Mutating a nanobody against TOG array regulator of axonemal microtubules protein 2-like

The target was TOG array regulator of axonemal microtubules protein 2-like isoform X2, from Passeriformes.

Target sequence, possibly one domain of the protein: MGLQAAPWRGALPGAAALMADPLLTVTSQTASGAKRREEPLRGNWQKDTATCDPQQALLKALSLLGSDDWELKEKALSSIAQLAGSHSEVLLCRLREICLAVTSEVTNLRSKVSYSAIVTLGELFAALKKDMDSVVDEVARVLLQMVWNSPEFLEKAANQTLGIMVENVTPARALAALMDRGAK

Starting nanobody, with residues numbered sequentially along the chain: QVQLQESGGGLVQAGGSLRLSCAASGHTSSIEYTGWFRQAPGKEREFVGAIVVDFGYTSYADSVKDRFTISRDNAKNTVYLEMNNLKPEDTAVYYCAASLNVLIDPPRPGEYDYWGQGTQVTVSS

The predicted pose of the binder on its target:
């Protein structure tokens, strides 16, 4: 793991992006700002109650991801991540399409969208594991670009998601994807 | 459109401190970065530091990184430059600038979309 990505030019390492991204719980919980549960993405909100139609939620998320509005893209990415955690089965039919659409947002010029896309890919790898094997090559290529060409906070997110990929997909596929990426 | 207004400049003795503010108005949710630049008489405008507004990641020029701190208050759409241990060579007009895109390092003035009017900082010996 190359932790010492060349940051933006010897800039300070920055102590930290305390980036607990609340967008992963964004499905418009209009909670009045009270400290609800501290764990936004445990999937537990699904355990105790019937959910909305997950297939319809997926279709809406894919539509929003096509928007030019970065805020709608961010909401779409959060919804896909929630579906991966709670209803991963609805993703299987269109998994490649979903993963490629999310991957295309990793290079979004708005850092909130790019960050959310990187984190969402990690959640997809964690939830769907070896079903993700068919997209490992493309996802790894894009995440490695971010490791080499991005500000430190995105580089760290990309490295973390690559680690999740390695832990969850077929090992030979992960190895091939990482070794092959010396080429452009 | 985004408008930026600096404040907090003034005269200070060497070794002293100042805090500059950059208040943003308009479509502030579109701002990705806020940067600070300065221009001394007879010199080109130079990068001081920047902050990624949504994430708080900061970057500084080497000449100031141990003395200057950039912070933000997103509820007020304001970015701050706290300058400590000021030296006469810090005398300049200080500008804030905003960009809608992720910046590569080092940032150049042409990569910022919006600029404030500037505030004078004068450090006397």
């Amino acid at each position: 793991m190359g932790l010492q990505a060349a940051p933006w030019r010897g800039a300070l390492p920055g102590a930290a992006a305390l980036m607990a991204d609340p967008l992963l719980t964004v499905t418009s919980q209009t909670a009045s700002g009270a400290k609800r549960r501290e764990e936004p993405l445990r999937g537990n909100w699904q355990k105790d109650t019937a959910t909305c139609d997950p297939q319809q939620a997926l279709l809406k998320a894919l539509s929003l991801l096509g928007s030019d509005d970065w805020e709608l893209k961010e909401k779409a990415l959060s919804s896909i991540a929630q579906l991966a955690g709670s209803h991963s089965e609805v993703l299987l039919c269109r998994l490649r399409e979903i993963c490629l659409a999310v991957t295309s947002e990793v290079t979004n010029l708005r850092s909130k969208v790019s960050y959310s896309a990187i984190v969402t890919l990690g959640e997809l790898f964690a939830a769907l594991k070896k079903d993700m094997d068919s997209v490992v090559d493309e996802v790894a290529r894009v995440l490695l670009q971010m490791v080499w060409n991005s500000p430190e906070f995105l580089e760290k997110a990309a490295n973390q998601t690559l680690g999740i990929m390695v832990e969850n997909v077929t090992p030979a596929r992960a190895l091939a994807a990482l070794m092959d990426r010396g080429a452009k | 459109q985004v408008q930026l207004q600096e404040s907090g400049g003034g005269l200070v003795q060497a070794g002293g401190s100042l805090r500059l503010s950059c208040a943003a108005s308009g479509h502030t949710s579109s701002i990705e970065y806020t940067g600070w630049f300065r221009q001394a008489p007879g010199k080109e405008r130079e990068f001081v530091g920047a902050i990624v507004v949504d994430f708080g990641y900061t970057s500084y020029a080497d000449s100031v990184k141990d003395r200057f701190t950039i912070s933000r208050d997103n509820a007020k759409n304001t970015v701050y430059l706290e300058m400590n241990n000021l030296k006469p060579e810090d005398t300049a007009v200080y500008y804030c600038a905003a960009s809608l895109n992720v910046l590569i390092d080092p940032p150049r003035p042409g990569e910022y979309d919006y600029w404030g009017q500037g505030t004078q900082v004068t450090v006397s010996s």

Every structure and binding outcome here was predicted by computer, and none was measured in an experiment.

The first variant, Val53Leu + Pro107Arg, changed the binder's CDR2 and CDR3 loops and was predicted to be helpful. Neither position had a steady contact with the target before or after, but the nanobody shifted and its Tyr33 came to rest against target Pro151. The benefit may have been indirect, and it could not be assigned to either mutation alone. Both were kept in the working design, the best so far and the basis for the next comparison.

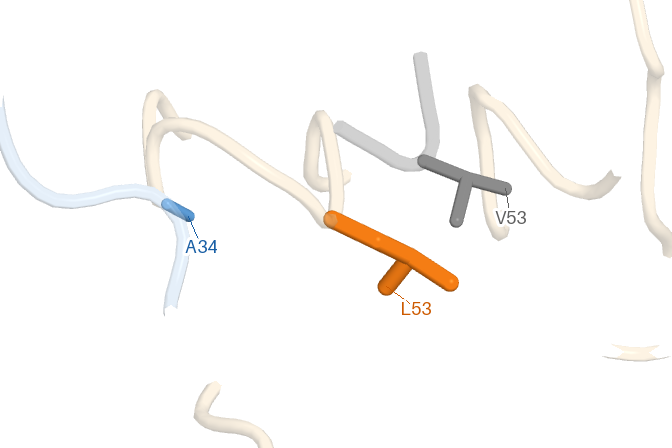
Val53Leu near target Ala34, with the old side chain in gray, the new one in orange and the target in blue. Each close-up shows one of several predicted models, with close polar atoms joined by dashes; only those that persist from model to model count as bonds in the text.

Asp54Gly, in CDR2, was predicted to be very damaging. The aspartate had formed a salt bridge with target Arg110 and lain against target Lys112, whereas the glycine variant could not be placed on the target with confidence. Glycine removes the side chain and loosens the backbone, and either effect could have unsettled the loop.

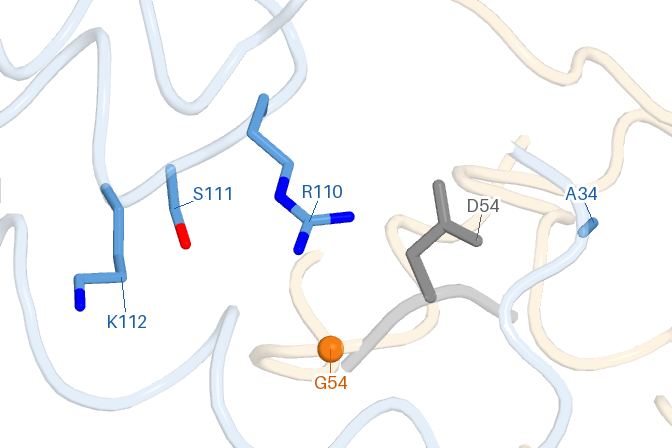
Asp54Gly with target Ala34, Arg110, Ser111 and Lys112.

With Ser99Leu, in CDR3, predicted affinity increased. Neither serine nor leucine touched the target steadily. The binder moved, losing the backbone hydrogen bond from its Ser30 to target Arg110 and the packing of its Tyr33 against target Pro151. These contacts did not explain the gain, but Leu99 joined the working design.

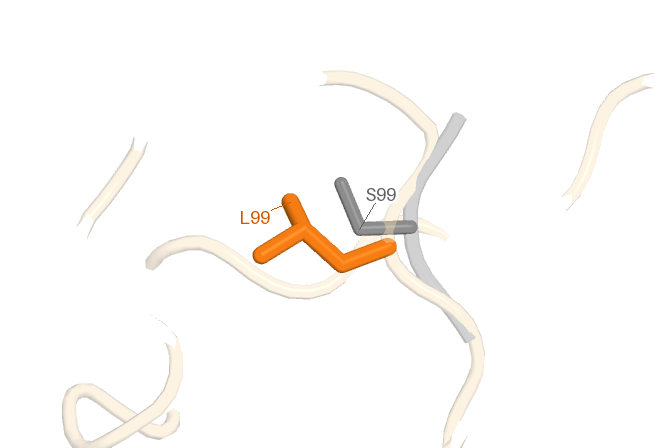
Ser99Leu, with the old binder laid onto the new pose and no target residue close enough to draw.

Leu103Tyr, also in CDR3, ranked lower. The leucine had rested against target Thr107. The tyrosine made a hydrogen bond to the backbone of target Asn108 and reached target Leu109, Met146, Ser150, Pro151 and Leu154. Meanwhile the binder shifted, and its neighboring Val102 lost its packing against target Leu109 and Leu154. The larger ring may have won its contacts by displacing a well-seated neighbor, so the extra contacts did not make a better design.

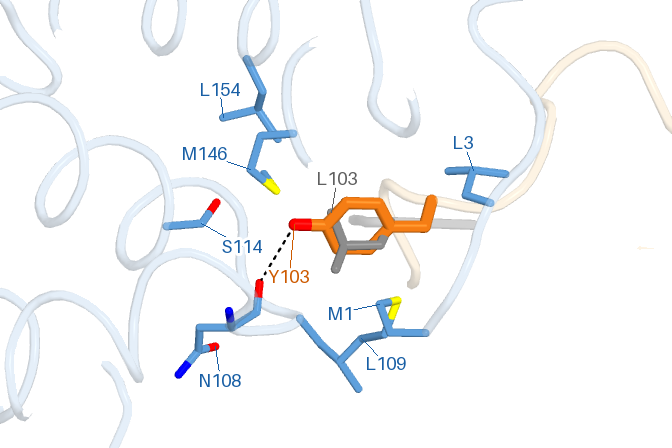
Leu103Tyr among target residues including Asn108, Leu109, Met146 and Leu154.

In CDR1, Tyr33Gln was predicted to be harmful. The tyrosine had only grazed target Trp8 and Pro151, and glutamine kept no steady contact. In the shifted pose, binder Leu103 gained contact with target Met146, which evidently did not compensate. Even at the edge of contact, an aromatic ring probably suited these largely nonpolar neighbors better than a flexible, polar amide.

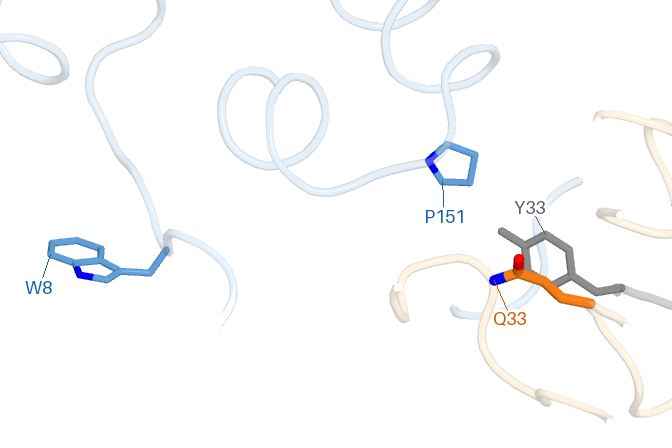
Tyr33Gln with target Trp8 and Pro151.

Leu103Ala caused a large decrease in predicted affinity. Where leucine had leaned on target Thr107, alanine merely brushed target Pro151. The pose changed too: binder Val102 lost target Phe153 and gained Pro151, while binder Ile104 met target Asn149. Taken with the tyrosine result, this suggested that position 103 needed a medium-sized hydrophobic side chain to keep CDR3 seated.

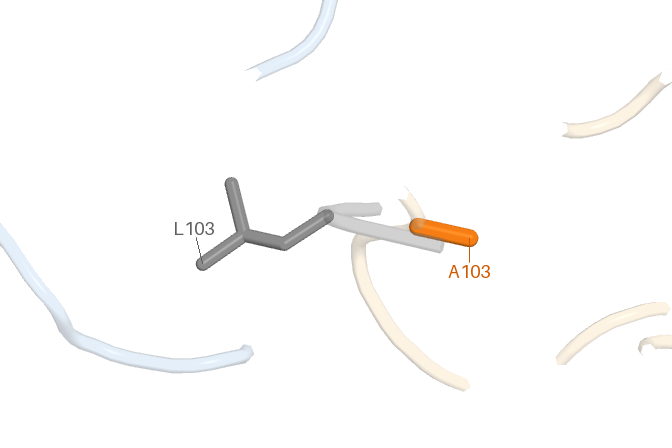
Leu103Ala, with the old binder superimposed on the new pose and no target residue within drawing range.

Next door in CDR3, Val102Leu ranked far lower. Leucine preserved the backbone-to-backbone hydrogen bond with target Leu109 and the packing against target Leu109, Ser111 and Leu154, but it traded target Phe153 for Pro151. As the binder shifted, its Leu103 came off target Thr107. New hydrogen bonds, from the backbone of binder Ser29 to target Trp70 and from binder Arg107 to the backbone of target Pro7, did not rescue it. Compact, beta-branched valine seemed to fit this hydrophobic patch in a way that the longer leucine could not.

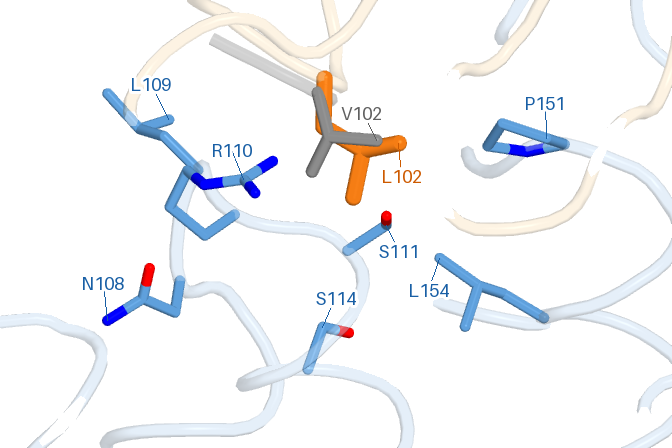
Val102Leu among target residues including Leu109, Ser111, Pro151 and Leu154.

Asp54Tyr + Pro106Leu, spanning CDR2 and CDR3, was predicted to be very harmful. Binder Asp54 had engaged target Arg110 and Lys112, and binder Pro106 had sat against target Trp8. With both replaced, no reliable binding arrangement emerged. A bulky ring at 54 or the loss of a loop-stiffening proline could have been responsible, and this variant could not separate the two.

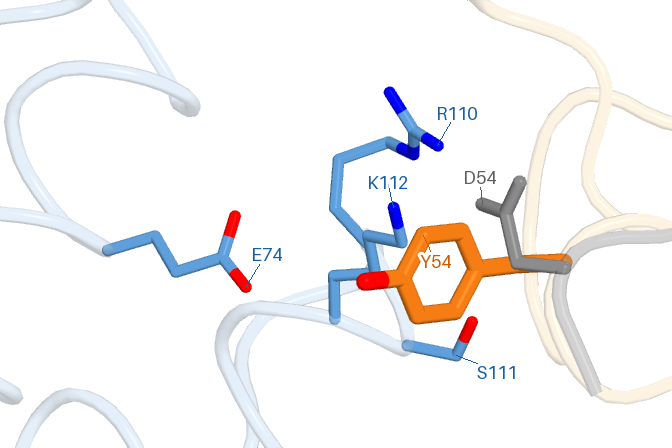
Asp54Tyr laid onto the earlier design's pose, with target Glu74, Arg110, Ser111 and Lys112.

Ser59Glu, in CDR2, was predicted to be advantageous and entered the working design. Serine had made no steady contact, and glutamate only just reached target Trp8. The binder also adjusted its position, bringing its Tyr57 against target Pro151. Since the new charge formed no salt bridge with the target, this nearby packing was a plausible source of the gain.

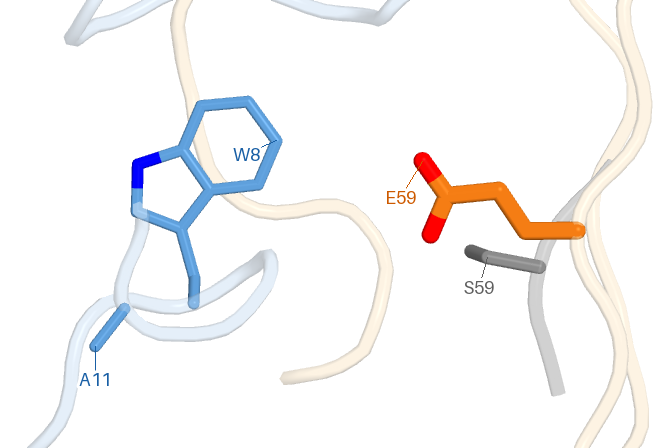
Ser59Glu with target Trp8 and Ala11.

Predicted affinity decreased with Phe55Trp, another CDR2 mutation. Phenylalanine had nestled among target Ser111, Lys112, Tyr115 and Phe153. Tryptophan kept those partners and added a hydrogen bond to Ser111, but binder Tyr57 lost its hold on target Pro151 and Glu152. The bigger ring appeared to fit only at a cost to the rest of the loop.

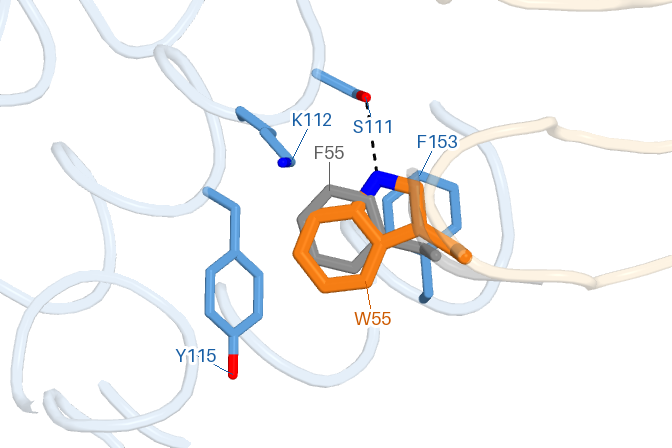
Phe55Trp with target Ser111, Lys112, Tyr115 and Phe153.

The pair Phe55Leu + Leu103Arg ranked far below the working design. It removed the aromatic ring that faced target Tyr115 and Phe153, and it put a charge where leucine had by now settled against target Thr107, Met146 and Ser150. The resulting complex was too uncertain for new contacts to be read. Either mutation could have spoiled hydrophobic packing, so neither could be blamed alone.

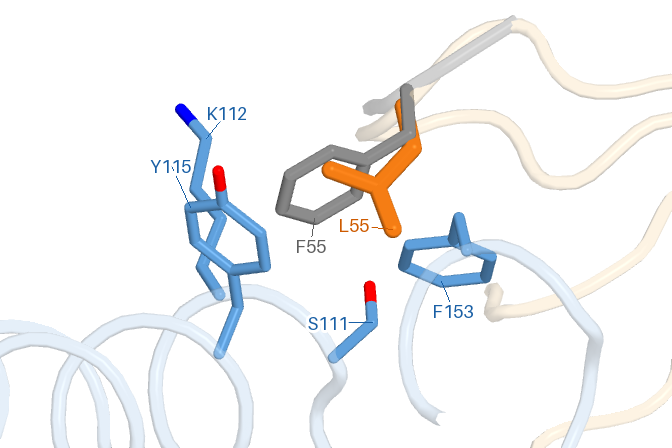
Phe55Leu laid onto the earlier design's pose, with target Ser111, Lys112, Tyr115 and Phe153.

Asp54Gln was predicted to be tolerated, ranking about level with the working design, which kept its aspartate. Glutamine gave up the salt bridge to target Arg110 but still lay against target Lys112. The negative charge at 54 therefore looked dispensable. The earlier glycine result more likely reflected lost packing or a looser backbone than a lost salt bridge.

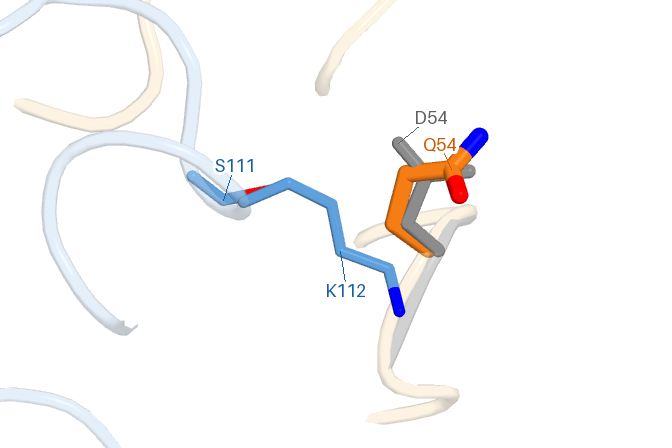
Asp54Gln with target Ser111 and Lys112, the old binder laid onto the new pose.

Phe55Tyr was predicted to be harmful. Tyrosine touched the same target residues as phenylalanine, namely Ser111, Lys112, Tyr115 and Phe153, so the contacts offered no explanation. One possibility was that the added hydroxyl, which found no hydrogen-bond partner on the target, was costly to accommodate. As with tryptophan, a larger and more polar aromatic side chain did less well than plain phenylalanine.

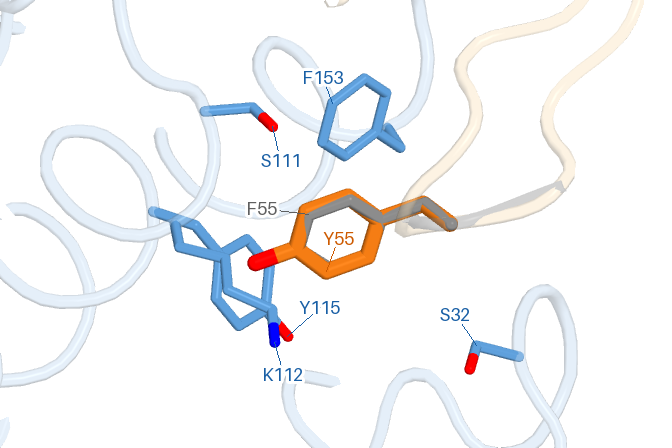
Phe55Tyr with target Ser32, Ser111, Lys112, Tyr115 and Phe153, the old binder laid onto the new pose.

Back in CDR3, Asp105Asn ranked lower. The aspartate had made only glancing contact with target Trp8, and asparagine had no lasting contact. So small a difference hardly accounted for the result. The two side chains are nearly the same size, which suggested that the charge mattered, perhaps for the shape of the loop.

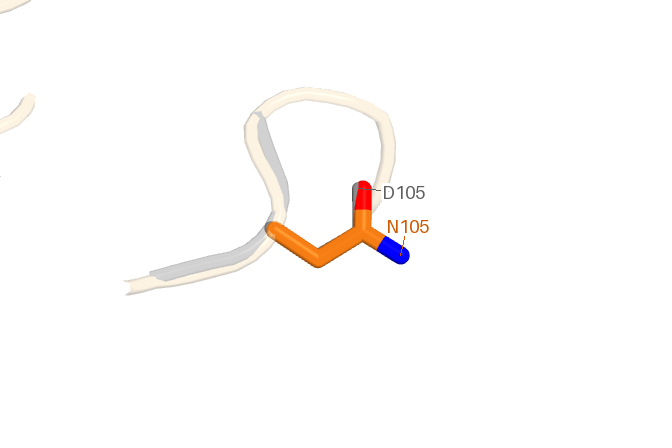
Asp105Asn, with the old binder overlaid on the new pose and no target residue near enough to show.

Arg108Tyr, further along the binder's CDR3, was predicted to be harmless but brought no clear gain and was not carried forward. Neither side chain engaged the target steadily, which probably explained why such a large change in chemistry made so little difference.

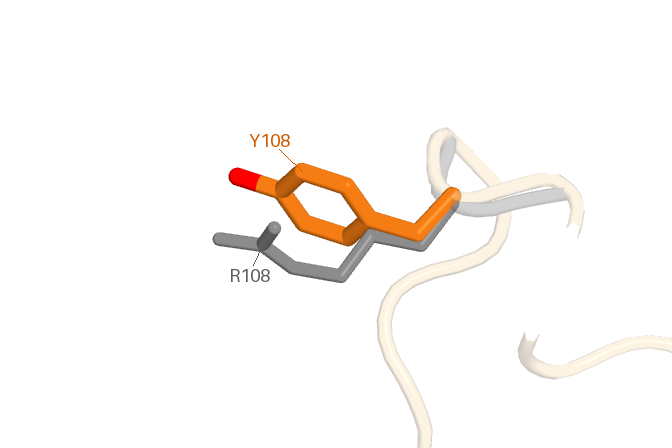
Arg108Tyr, with the old binder laid onto the new pose and no target residue close enough to appear.

Tyr33Trp, in CDR1, ranked higher and became part of the working design. Tyrosine had only skimmed target Pro151, whereas tryptophan packed against it. Aromatic faces pair well with proline rings, and the larger indole probably closed a gap. This agreed with the glutamine variant, in which removing the ring had lowered predicted affinity.

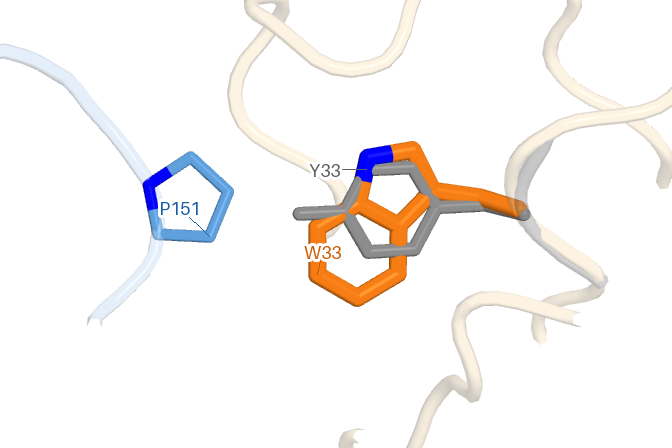
Tyr33Trp with target Pro151, the old binder laid onto the new pose.

At the adjacent CDR1 position, Glu32Pro was predicted to be severely damaging. The glutamate had lain against target Arg110 and Ser111, forming a salt bridge with the arginine and hydrogen bonds to both the backbone and side chain of the serine. Proline retained only the packing against Arg110. The binder shifted, and although its Ser30 met target Trp70, its Asp54 also lost its salt bridge to Arg110. Loss of the glutamate's polar network was the likely cause, perhaps compounded by proline's constraint on the backbone.

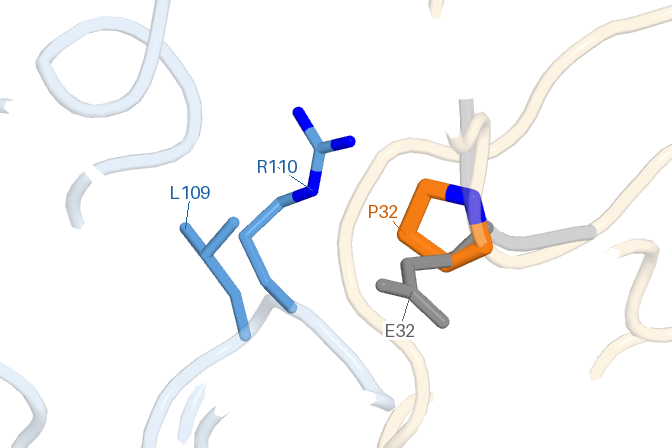
Glu32Pro with target Leu109 and Arg110, the old binder laid onto the new pose.

Glu32Arg sharply decreased predicted affinity. In place of the glutamate's bonds to target Arg110 and Ser111, there was no trustworthy pose to inspect. A positive side chain would be expected to repel Arg110 and could not accept hydrogen bonds as the carboxylate had. Both substitutions at 32 thus pointed to the glutamate as an anchor.

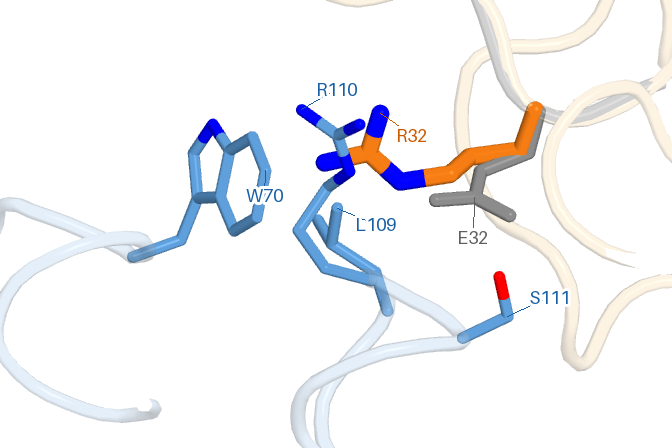
Glu32Arg laid onto the earlier design's pose, with target Trp70, Leu109, Arg110 and Ser111.

The best design overall was Tyr33Trp + Val53Leu + Ser59Glu + Ser99Leu + Pro107Arg. It ranked far higher than the starting nanobody, and its interface was predicted with confidence.

Final sequence: QVQLQESGGGLVQAGGSLRLSCAASGHTSSIEWTGWFRQAPGKEREFVGAIVLDFGYTEYADSVKDRFTISRDNAKNTVYLEMNNLKPEDTAVYYCAALLNVLIDPRRPGEYDYWGQGTQVTVSS

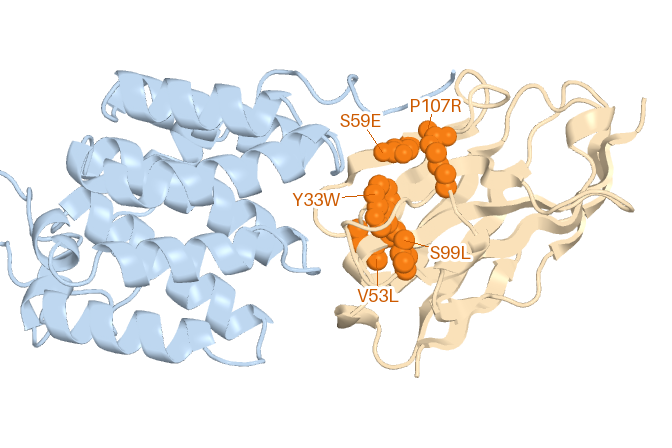
The whole final complex, with the target in pale blue, the binder in pale orange and the side chains that differ from the start as orange spheres.

Against this target, the predictions favored a polar anchor alongside closely fitted hydrophobic side chains. The anchor was binder Glu32, bonded to target Arg110 and Ser111, with backbone hydrogen bonds linking binder Ser29 to target Arg110 and binder Val102 to target Leu109. At binder position 54, aspartate and glutamine both served, each reaching target Lys112. Among the side chains tried, the preferred hydrophobic ones were binder Phe55 beside target Tyr115 and Phe153, binder Val102 against target Leu109 and Phe153, and binder Leu103 against target Thr107, Met146 and Ser150. A larger aromatic was favored at binder position 33, where tryptophan joined Tyr57 on target Pro151.

The predictions also favored keeping Asp105 in the binder, along with Leu99, Glu59 and the pair of Leu53 and Arg107, although these made little or no direct contact. They argued against proline or a positive charge at 32, glutamine at 33, glycine at 54, larger side chains at 55 or 102, and either shrinking or enlarging the leucine at 103.